Q: How can a small protein grip a surface where alanines, offering little to hold, lie among long, positively charged arginines and lysines? That is the problem posed by this site on a bacterial TonB C-terminal domain-containing protein.

The target sequence: MQKVEGPRGNANVAVESQRGGKVGNAAAVVQRMRAGFRNCYQKGLNENPDAQGSVRLTIEVGPGGEVRNVTAVPSGTLPPSVVACVQARARAAQFDPPEGGSAAIVVPVTFVKQ

The starting binder, a 90-residue minibinder: SKEEDELVFELAALLKADDPEDDEDGAKDVERFLENNAKDPVKMLLRAFEMMPDGKGLEYARELKKDAAKKSKKLAKLLDEVEKLLEKSQ

The two are predicted to dock like this:
Amino acid sequence: MQKVEGPRGNANVAVESQRGGKVGNAAAVVQRMRAGFRNCYQKGLNENPDAQGSVRLTIEVGPGGEVRNVTAVPSGTLPPSVVACVQARARAAQFDPPEGGSAAIVVPVTFVKQ
Amino acid sequence: SKEEDELVFELAALLKADDPEDDEDGAKDVERFLENNAKDPVKMLLRAFEMMPDGKGLEYARELKKDAAKKSKKLAKLLDEVEKLLEKSQ
């Protein structure tokens, strides 16, 4: 097992807001994505050791809890590959079906070097 | 289309970041990404693997197939077909 050399990255996630119907497990799903977002960032640090910043996700959830769209707004110095990786993982999420059939969940993802 | 091109780029970024030792959800994320976004998952996977560094799409496909074998039979089956198609294009 090779050890990681160079800076280690971390990710902080939260549910900032929800619009539309309530999604009962939104916080739990978002917290489960944290490890995947961290891996996206770690690979980006291999390209640019000084990469840091955040991605603000708006996740549109359909009637079955499936993700129908993700808007990602980056800030800082994140390589495009990190933003794309984060967006792809969010597209793969599964939520509880929202009350009323749809929801939008806003998720700020902040990346920090340790 | 422009939207499909962006999805392919996102899928390629996900595939590049997949590390079976550090990413327990990798194969399931790929399966669900395809389920939610791909009209033709084989074609989308082929396009994404063609974006892998140094032309190593086949190597990435084989590694994901190993990860998928116990986690997602749907993805493993898709990757069987993708692997064959990548081998033909060498």

A: The binder has to cover the small nonpolar side chains while accommodating the charges around them. At the start, its first helix lays Phe9, Glu10, Ala13 and Leu14 along the target helix bearing Ala84, Ala88, Arg89 and Arg91, with a loop and a second helix adding contacts. All structures and effects here are computed, and none comes from experiment. Each design makes replacements in the running best binder and is compared with it.

Q: What happens with E10D and R32K?

A: Predicted affinity is much lower. In the first helix, Asp10 keeps the salt bridge to target Arg91 but no longer covers Ala84. In the second, Lys32 trades a hydrogen bond to the target's Ala92 backbone for one to Gln94. Either replacement could be responsible.

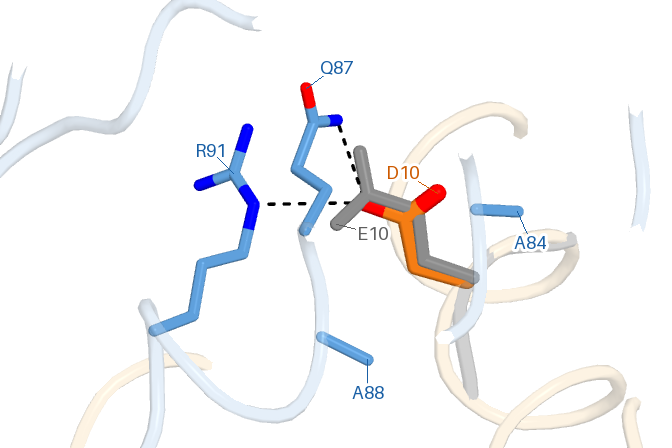
E10D beside target Ala84, Gln87, Ala88 and Arg91, with the old side chain gray, the new one orange and target residues blue. Dashes in these pictures mark polar contacts in a single prediction; the text goes by what most predictions agree on, which may be fewer bonds.

Q: And K16Y, in the first helix?

A: Predicted affinity is higher, and this becomes the running best. Lys16 has no lasting partner, whereas Tyr16 rests against target Lys43 and Glu47 and hydrogen-bonds to the latter. A ring with a hydroxyl plausibly suits these long, charge-tipped side chains. Binder Asp18 also gains a salt bridge to target Arg89.

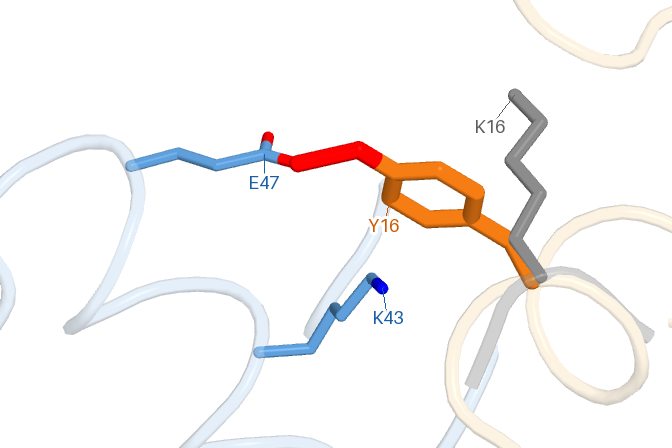
K16Y with target Lys43 and Glu47.

Q: How do F9M and N37E fare?

A: The design is inferior by the score. Glu37, in the second helix, turns a faint contact with target Arg91 into a salt bridge, but Met9 gives up the ring's hold on target Pro80 and Ala84. The lost nonpolar contact may outweigh the new charge pair.

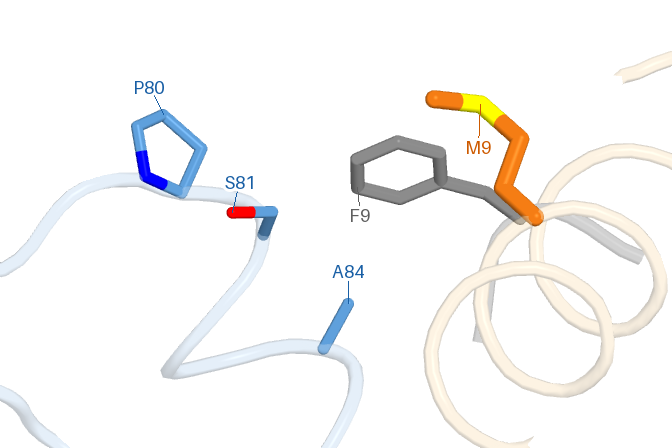
F9M near target Pro80, Ser81 and Ala84.

Q: What about Y16R with D22T?

A: Predicted affinity is about the same, so Tyr16 and Asp22 stay. Arg16 forms a salt bridge with target Glu47 but leaves Lys43, while Thr22 in the loop hydrogen-bonds to target Asn39, which Asp22 only grazes. Gains and losses may cancel.

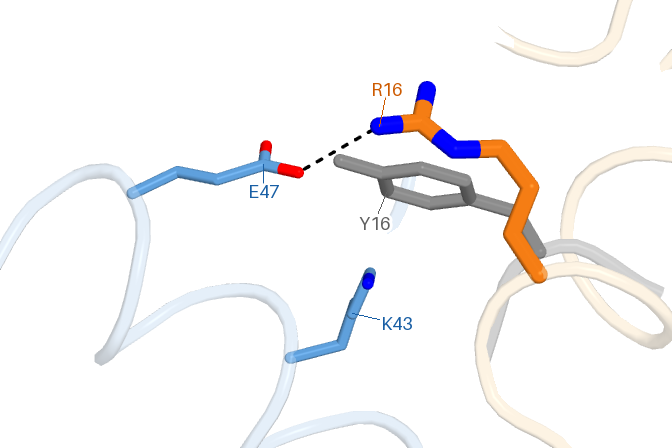
Y16R with target Lys43 and Glu47.

Q: Suppose two charges become leucines, E10L and R32L?

A: The design is level by the score and is not kept. Leu10 covers target Ala84, Gln87 and Ala88 without the Arg91 salt bridge, and Leu32 touches Ala92 without the backbone hydrogen bond. Those polar links appear dispensable here, though new loop hydrogen bonds to target Asn39 may compensate.

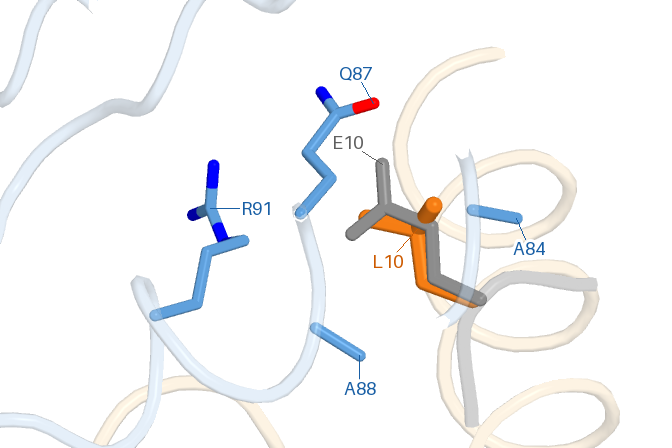
E10L against target Ala84, Gln87, Ala88 and Arg91.

Q: What comes of E10K and A17G?

A: This design is far inferior by the score, and its binding arrangement is too uncertain to describe. Lys10 would bring a positive charge toward target Arg91. Gly17 removes a methyl that touches target Lys43 and may loosen the first helix. Either could contribute.

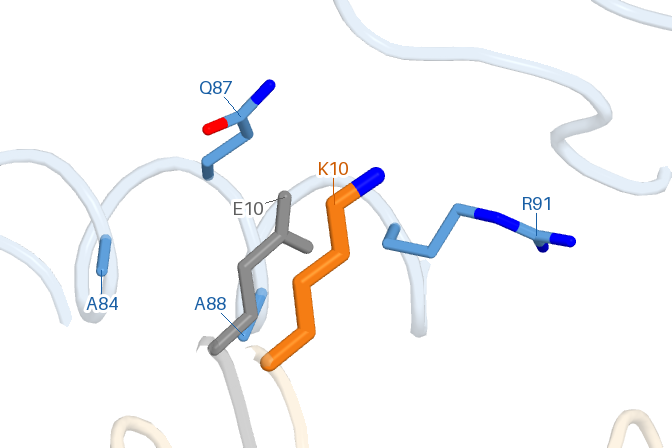
E10K with target Ala84, Gln87, Ala88 and Arg91.

Q: And D18P, in the loop?

A: Predicted affinity is lower. Pro18 meets target Asn39 and Lys43 in place of the salt bridge to Arg89, and binder Ala17 loses Lys43. Proline restricts the backbone, so it may bend the loop unfavorably.

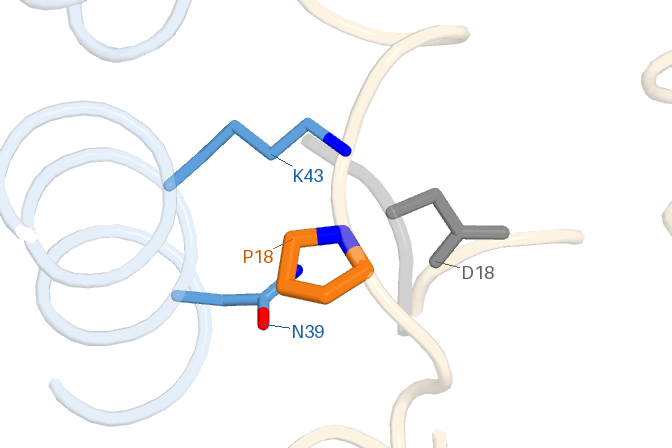
D18P near target Asn39 and Lys43, with the old binder laid onto the new pose.

Q: What do F33Y and N36E do in the second helix?

A: They make predicted affinity much lower. Tyr33 retains the ring contacts with target Ala88 and Arg91. Glu36 loses asparagine's hydrogen bond to the Arg91 backbone and only brushes target Glu66 and Val67, while binder Glu10 loosens against Ala88 and Arg91. An acid near Glu66 may be unwelcome, but the added hydroxyl could also matter.

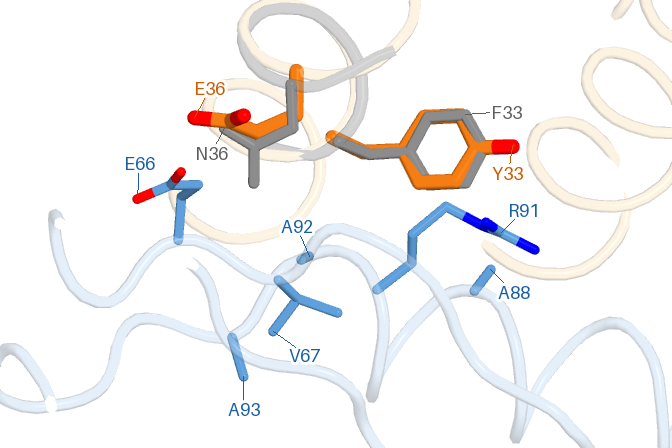
F33Y and N36E among target Glu66, Val67, Ala88 and Arg91.

Q: How about L14I with D23F?

A: By the score, it is far inferior. Ile14, in the first helix, shifts from target Ala88 and Arg89 to Cys85 and Ala88. In the loop, Phe23 forfeits the Arg89 salt bridge and finds no stable partner. Both withdraw from Arg89, which suggests that arginine matters.

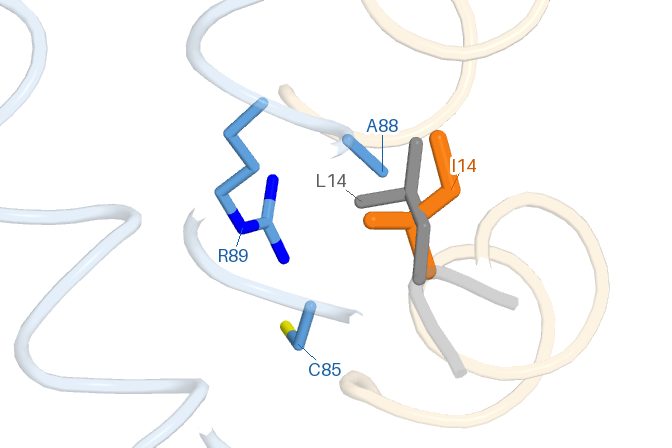
L14I beside target Cys85, Ala88 and Arg89.

Q: And two histidines, E10H and A17H?

A: Predicted affinity is lower. His10 has a hydrogen bond to target Arg91 instead of a salt bridge. His17 reaches beyond target Lys43 to Cys40, Ser81, Val82 and Cys85, while binder Phe9 loses target Pro80 and Asp18 its salt bridge. The extra contacts may come at the expense of the surrounding fit.

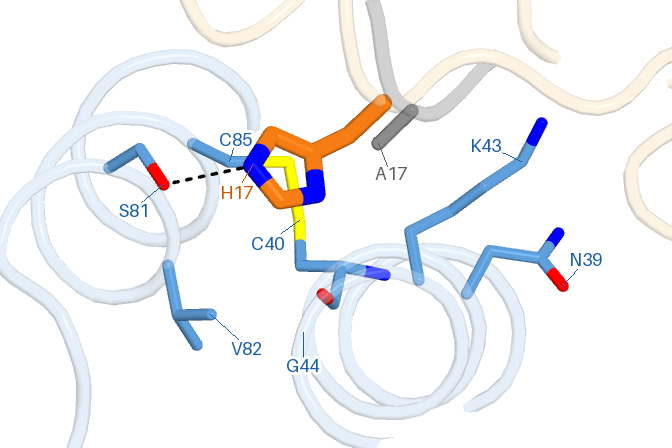
A17H among target Cys40, Lys43, Ser81, Val82 and Cys85.

Q: Where do F9V and D18E lead?

A: To a design inferior by the score. Glu18 preserves the salt bridge with target Arg89, but the small Val9 loses target Pro80 and scarcely reaches Ala84. As with methionine, the missing ring is a plausible cause, though neither replacement is made alone.

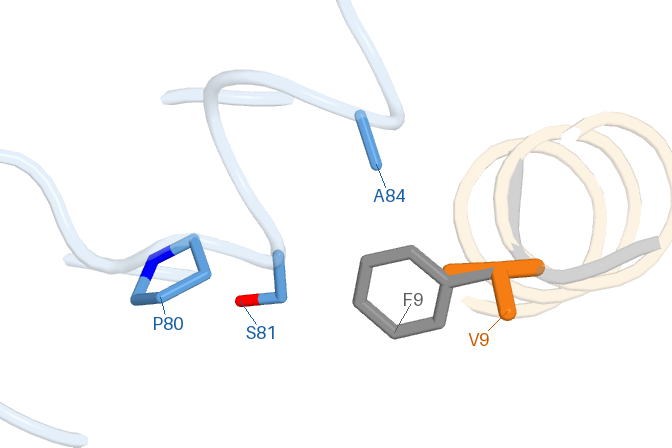
F9V near target Pro80, Ser81 and Ala84.

Q: What does D19M do?

A: Predicted affinity is much lower, and no reliable complex emerges. Asp19 makes only glancing contact with target Asn39, so its contacts do not explain this. It may support the loop's shape or complement the site's positive charge.

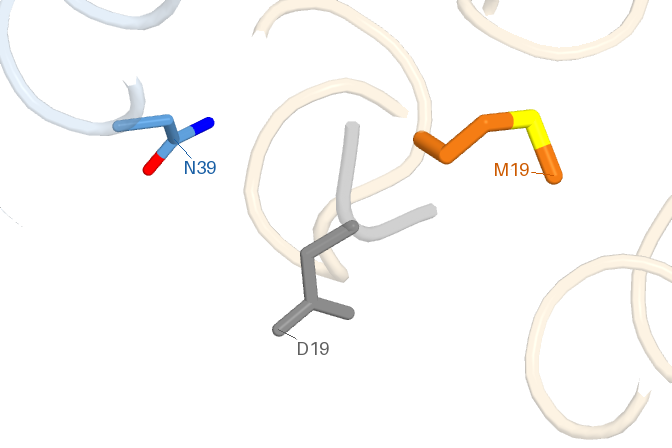
D19M beside target Asn39.

Q: What follows from L14M and D22E?

A: The design is superior by the score and becomes the running best. Met14 keeps leucine's contacts with target Ala88 and Arg89. Glu22, one carbon longer than aspartate, forms salt bridges with target Arg8 and Arg38. The backbone of binder Asp19 now hydrogen-bonds to target Asn39, though Asp18 loses Arg89. Longer reach is an appealing explanation, but methionine may share the credit.

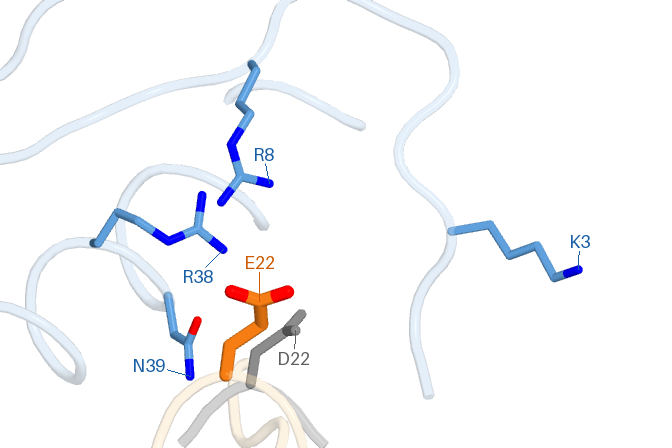
D22E with target Lys3, Arg8, Arg38 and Asn39.

Q: And A17R?

A: Here predicted affinity is lower. Ala17 sits against target Lys43, whereas Arg17 only skims Asn39, Lys43 and Arg89, and binder Phe9 loses target Pro80 and Ser81. A bulky cation probably fits poorly among these positive neighbors.

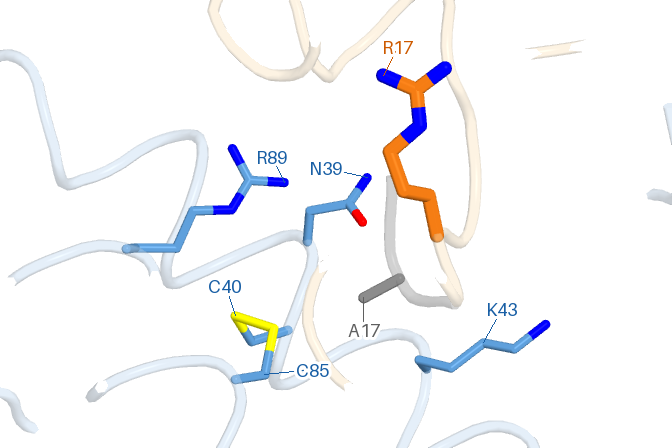
A17R near target Asn39, Lys43 and Arg89.

Q: What of E21D and E22P in the loop?

A: The result is inferior by the score. Asp21 loses contact with target Met1, and Pro22 cannot pair with Arg8 or Arg38. Binder Asp19 and Asp23 also lose their bonds to target Asn39 and Arg89, although Asp18 regains Arg89. The loop appears to rearrange.

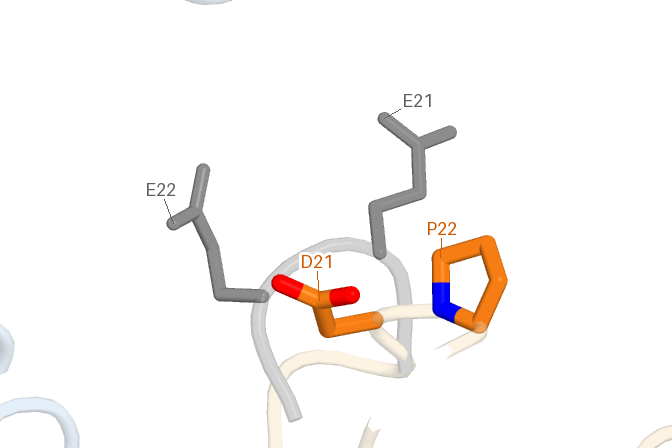
E22P and E21D, with the old binder laid onto the new pose and no target residue close enough to draw.

Q: How does M14E with F33I turn out?

A: Predicted affinity is much lower, with no trustworthy placement of the binder. Met14 and Phe33 both cover target Ala88. Burying an acid there and shrinking the ring could each undermine that nonpolar center, even with target Arg89 nearby.

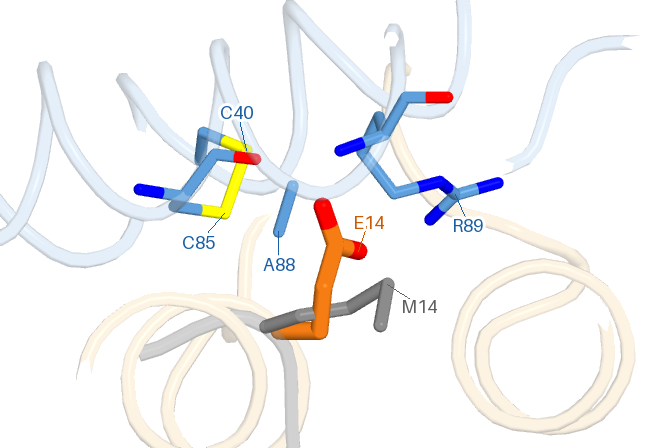
M14E near target Cys85, Ala88 and Arg89, with the variant laid onto the earlier design's pose.

Q: And E10Y?

A: Predicted affinity is essentially unchanged, so Glu10 stays. Tyr10 covers the same target residues, Ala84, Gln87, Ala88 and Arg91, with a hydrogen bond to Gln87 replacing the salt bridge. Binder Asn37 gains a hydrogen bond to Arg91. As with leucine, coverage seems able to stand in for charge.

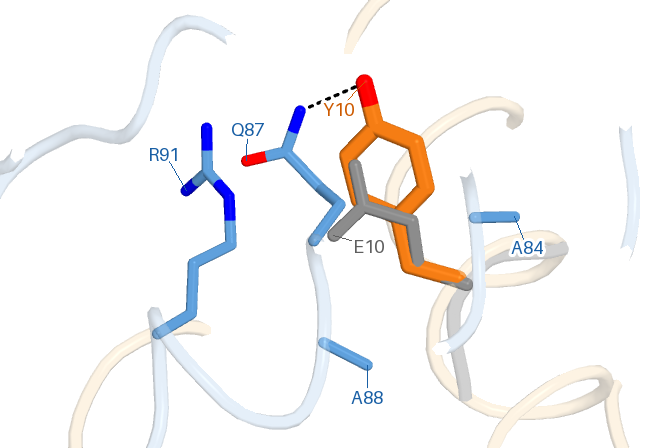
E10Y against target Ala84, Gln87, Ala88 and Arg91.

Q: What about A13G, in the first helix?

A: It is comparable by the score and is not carried forward. Ala13 nestles against target Ser81, Ala84 and Cys85, while Gly13 hardly meets them. Binder Asn36 loses its hydrogen bond, and Glu10 gains one to target Gln87. The contacts do not clearly explain this tolerance.

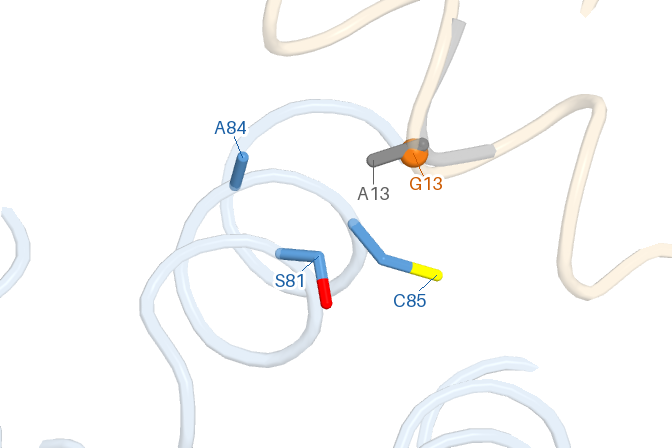
A13G beside target Ser81, Ala84 and Cys85.

Q: And E21V?

A: Predicted affinity stays about level, and Glu21 is retained. Val21 loses the contact with target Met1, which suggests that this peripheral touch contributes little.

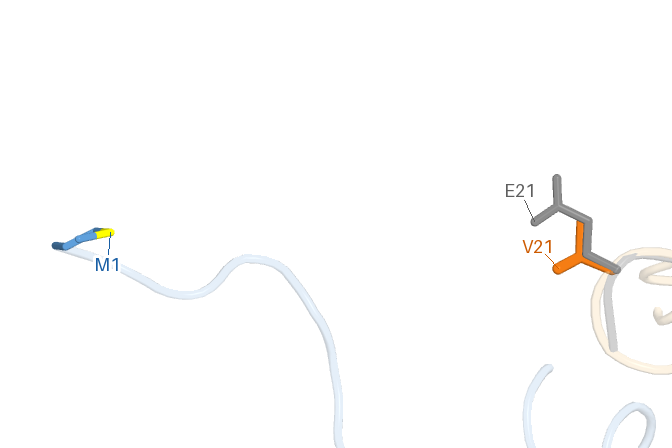
E21V near target Met1.

Q: Which design is best overall?

A: The one carrying K16Y, L14M and D22E. Its predicted affinity is much higher than the starting binder's, and its interface is modelled with confidence.

Its sequence: SKEEDELVFELAAMLYADDPEEDEDGAKDVERFLENNAKDPVKMLLRAFEMMPDGKGLEYARELKKDAAKKSKKLAKLLDEVEKLLEKSQ

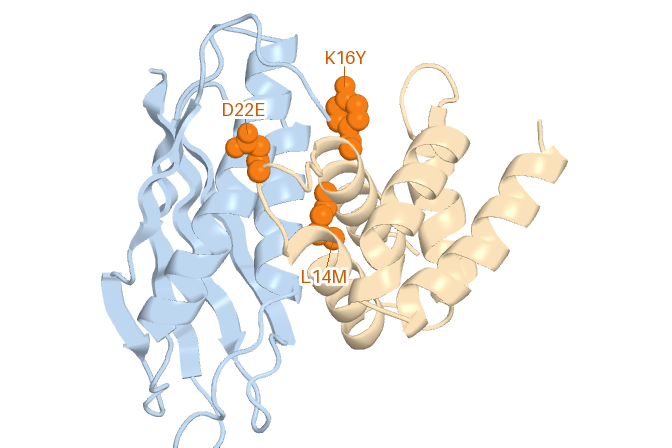
The whole final complex, with the target pale blue, the binder pale orange and side chains that differ from the start as orange spheres.

Q: What does this target want from a binder?

A: The predictions favor a nonpolar center with acids around it. Binder Phe9 covers target Pro80 and Ala84, while Met14 and Phe33 cover Ala88 and the neighboring arginines. Position 10 accepts glutamate, tyrosine or, alongside R32L, leucine, all of which span Ala84 to Ala88. Tyr16, facing target Lys43 and Glu47, is the one gain traced to a single replacement.

Around that center, the favored design pairs binder Glu22 with target Arg8 and Arg38, and Asp23 and Asp29 with Arg89. It also keeps Asp19 in the loop and Asn36 against the target's Arg91 backbone. Positions 13 and 21 show some tolerance.

The predictions disfavor arginine at 17, proline at 18 and methionine at 19. With less certainty, because the replacements come in pairs, they also argue against losing the rings at 9 and 33, placing lysine at 10 or an acid at 14 or 36, and removing the acid at 23.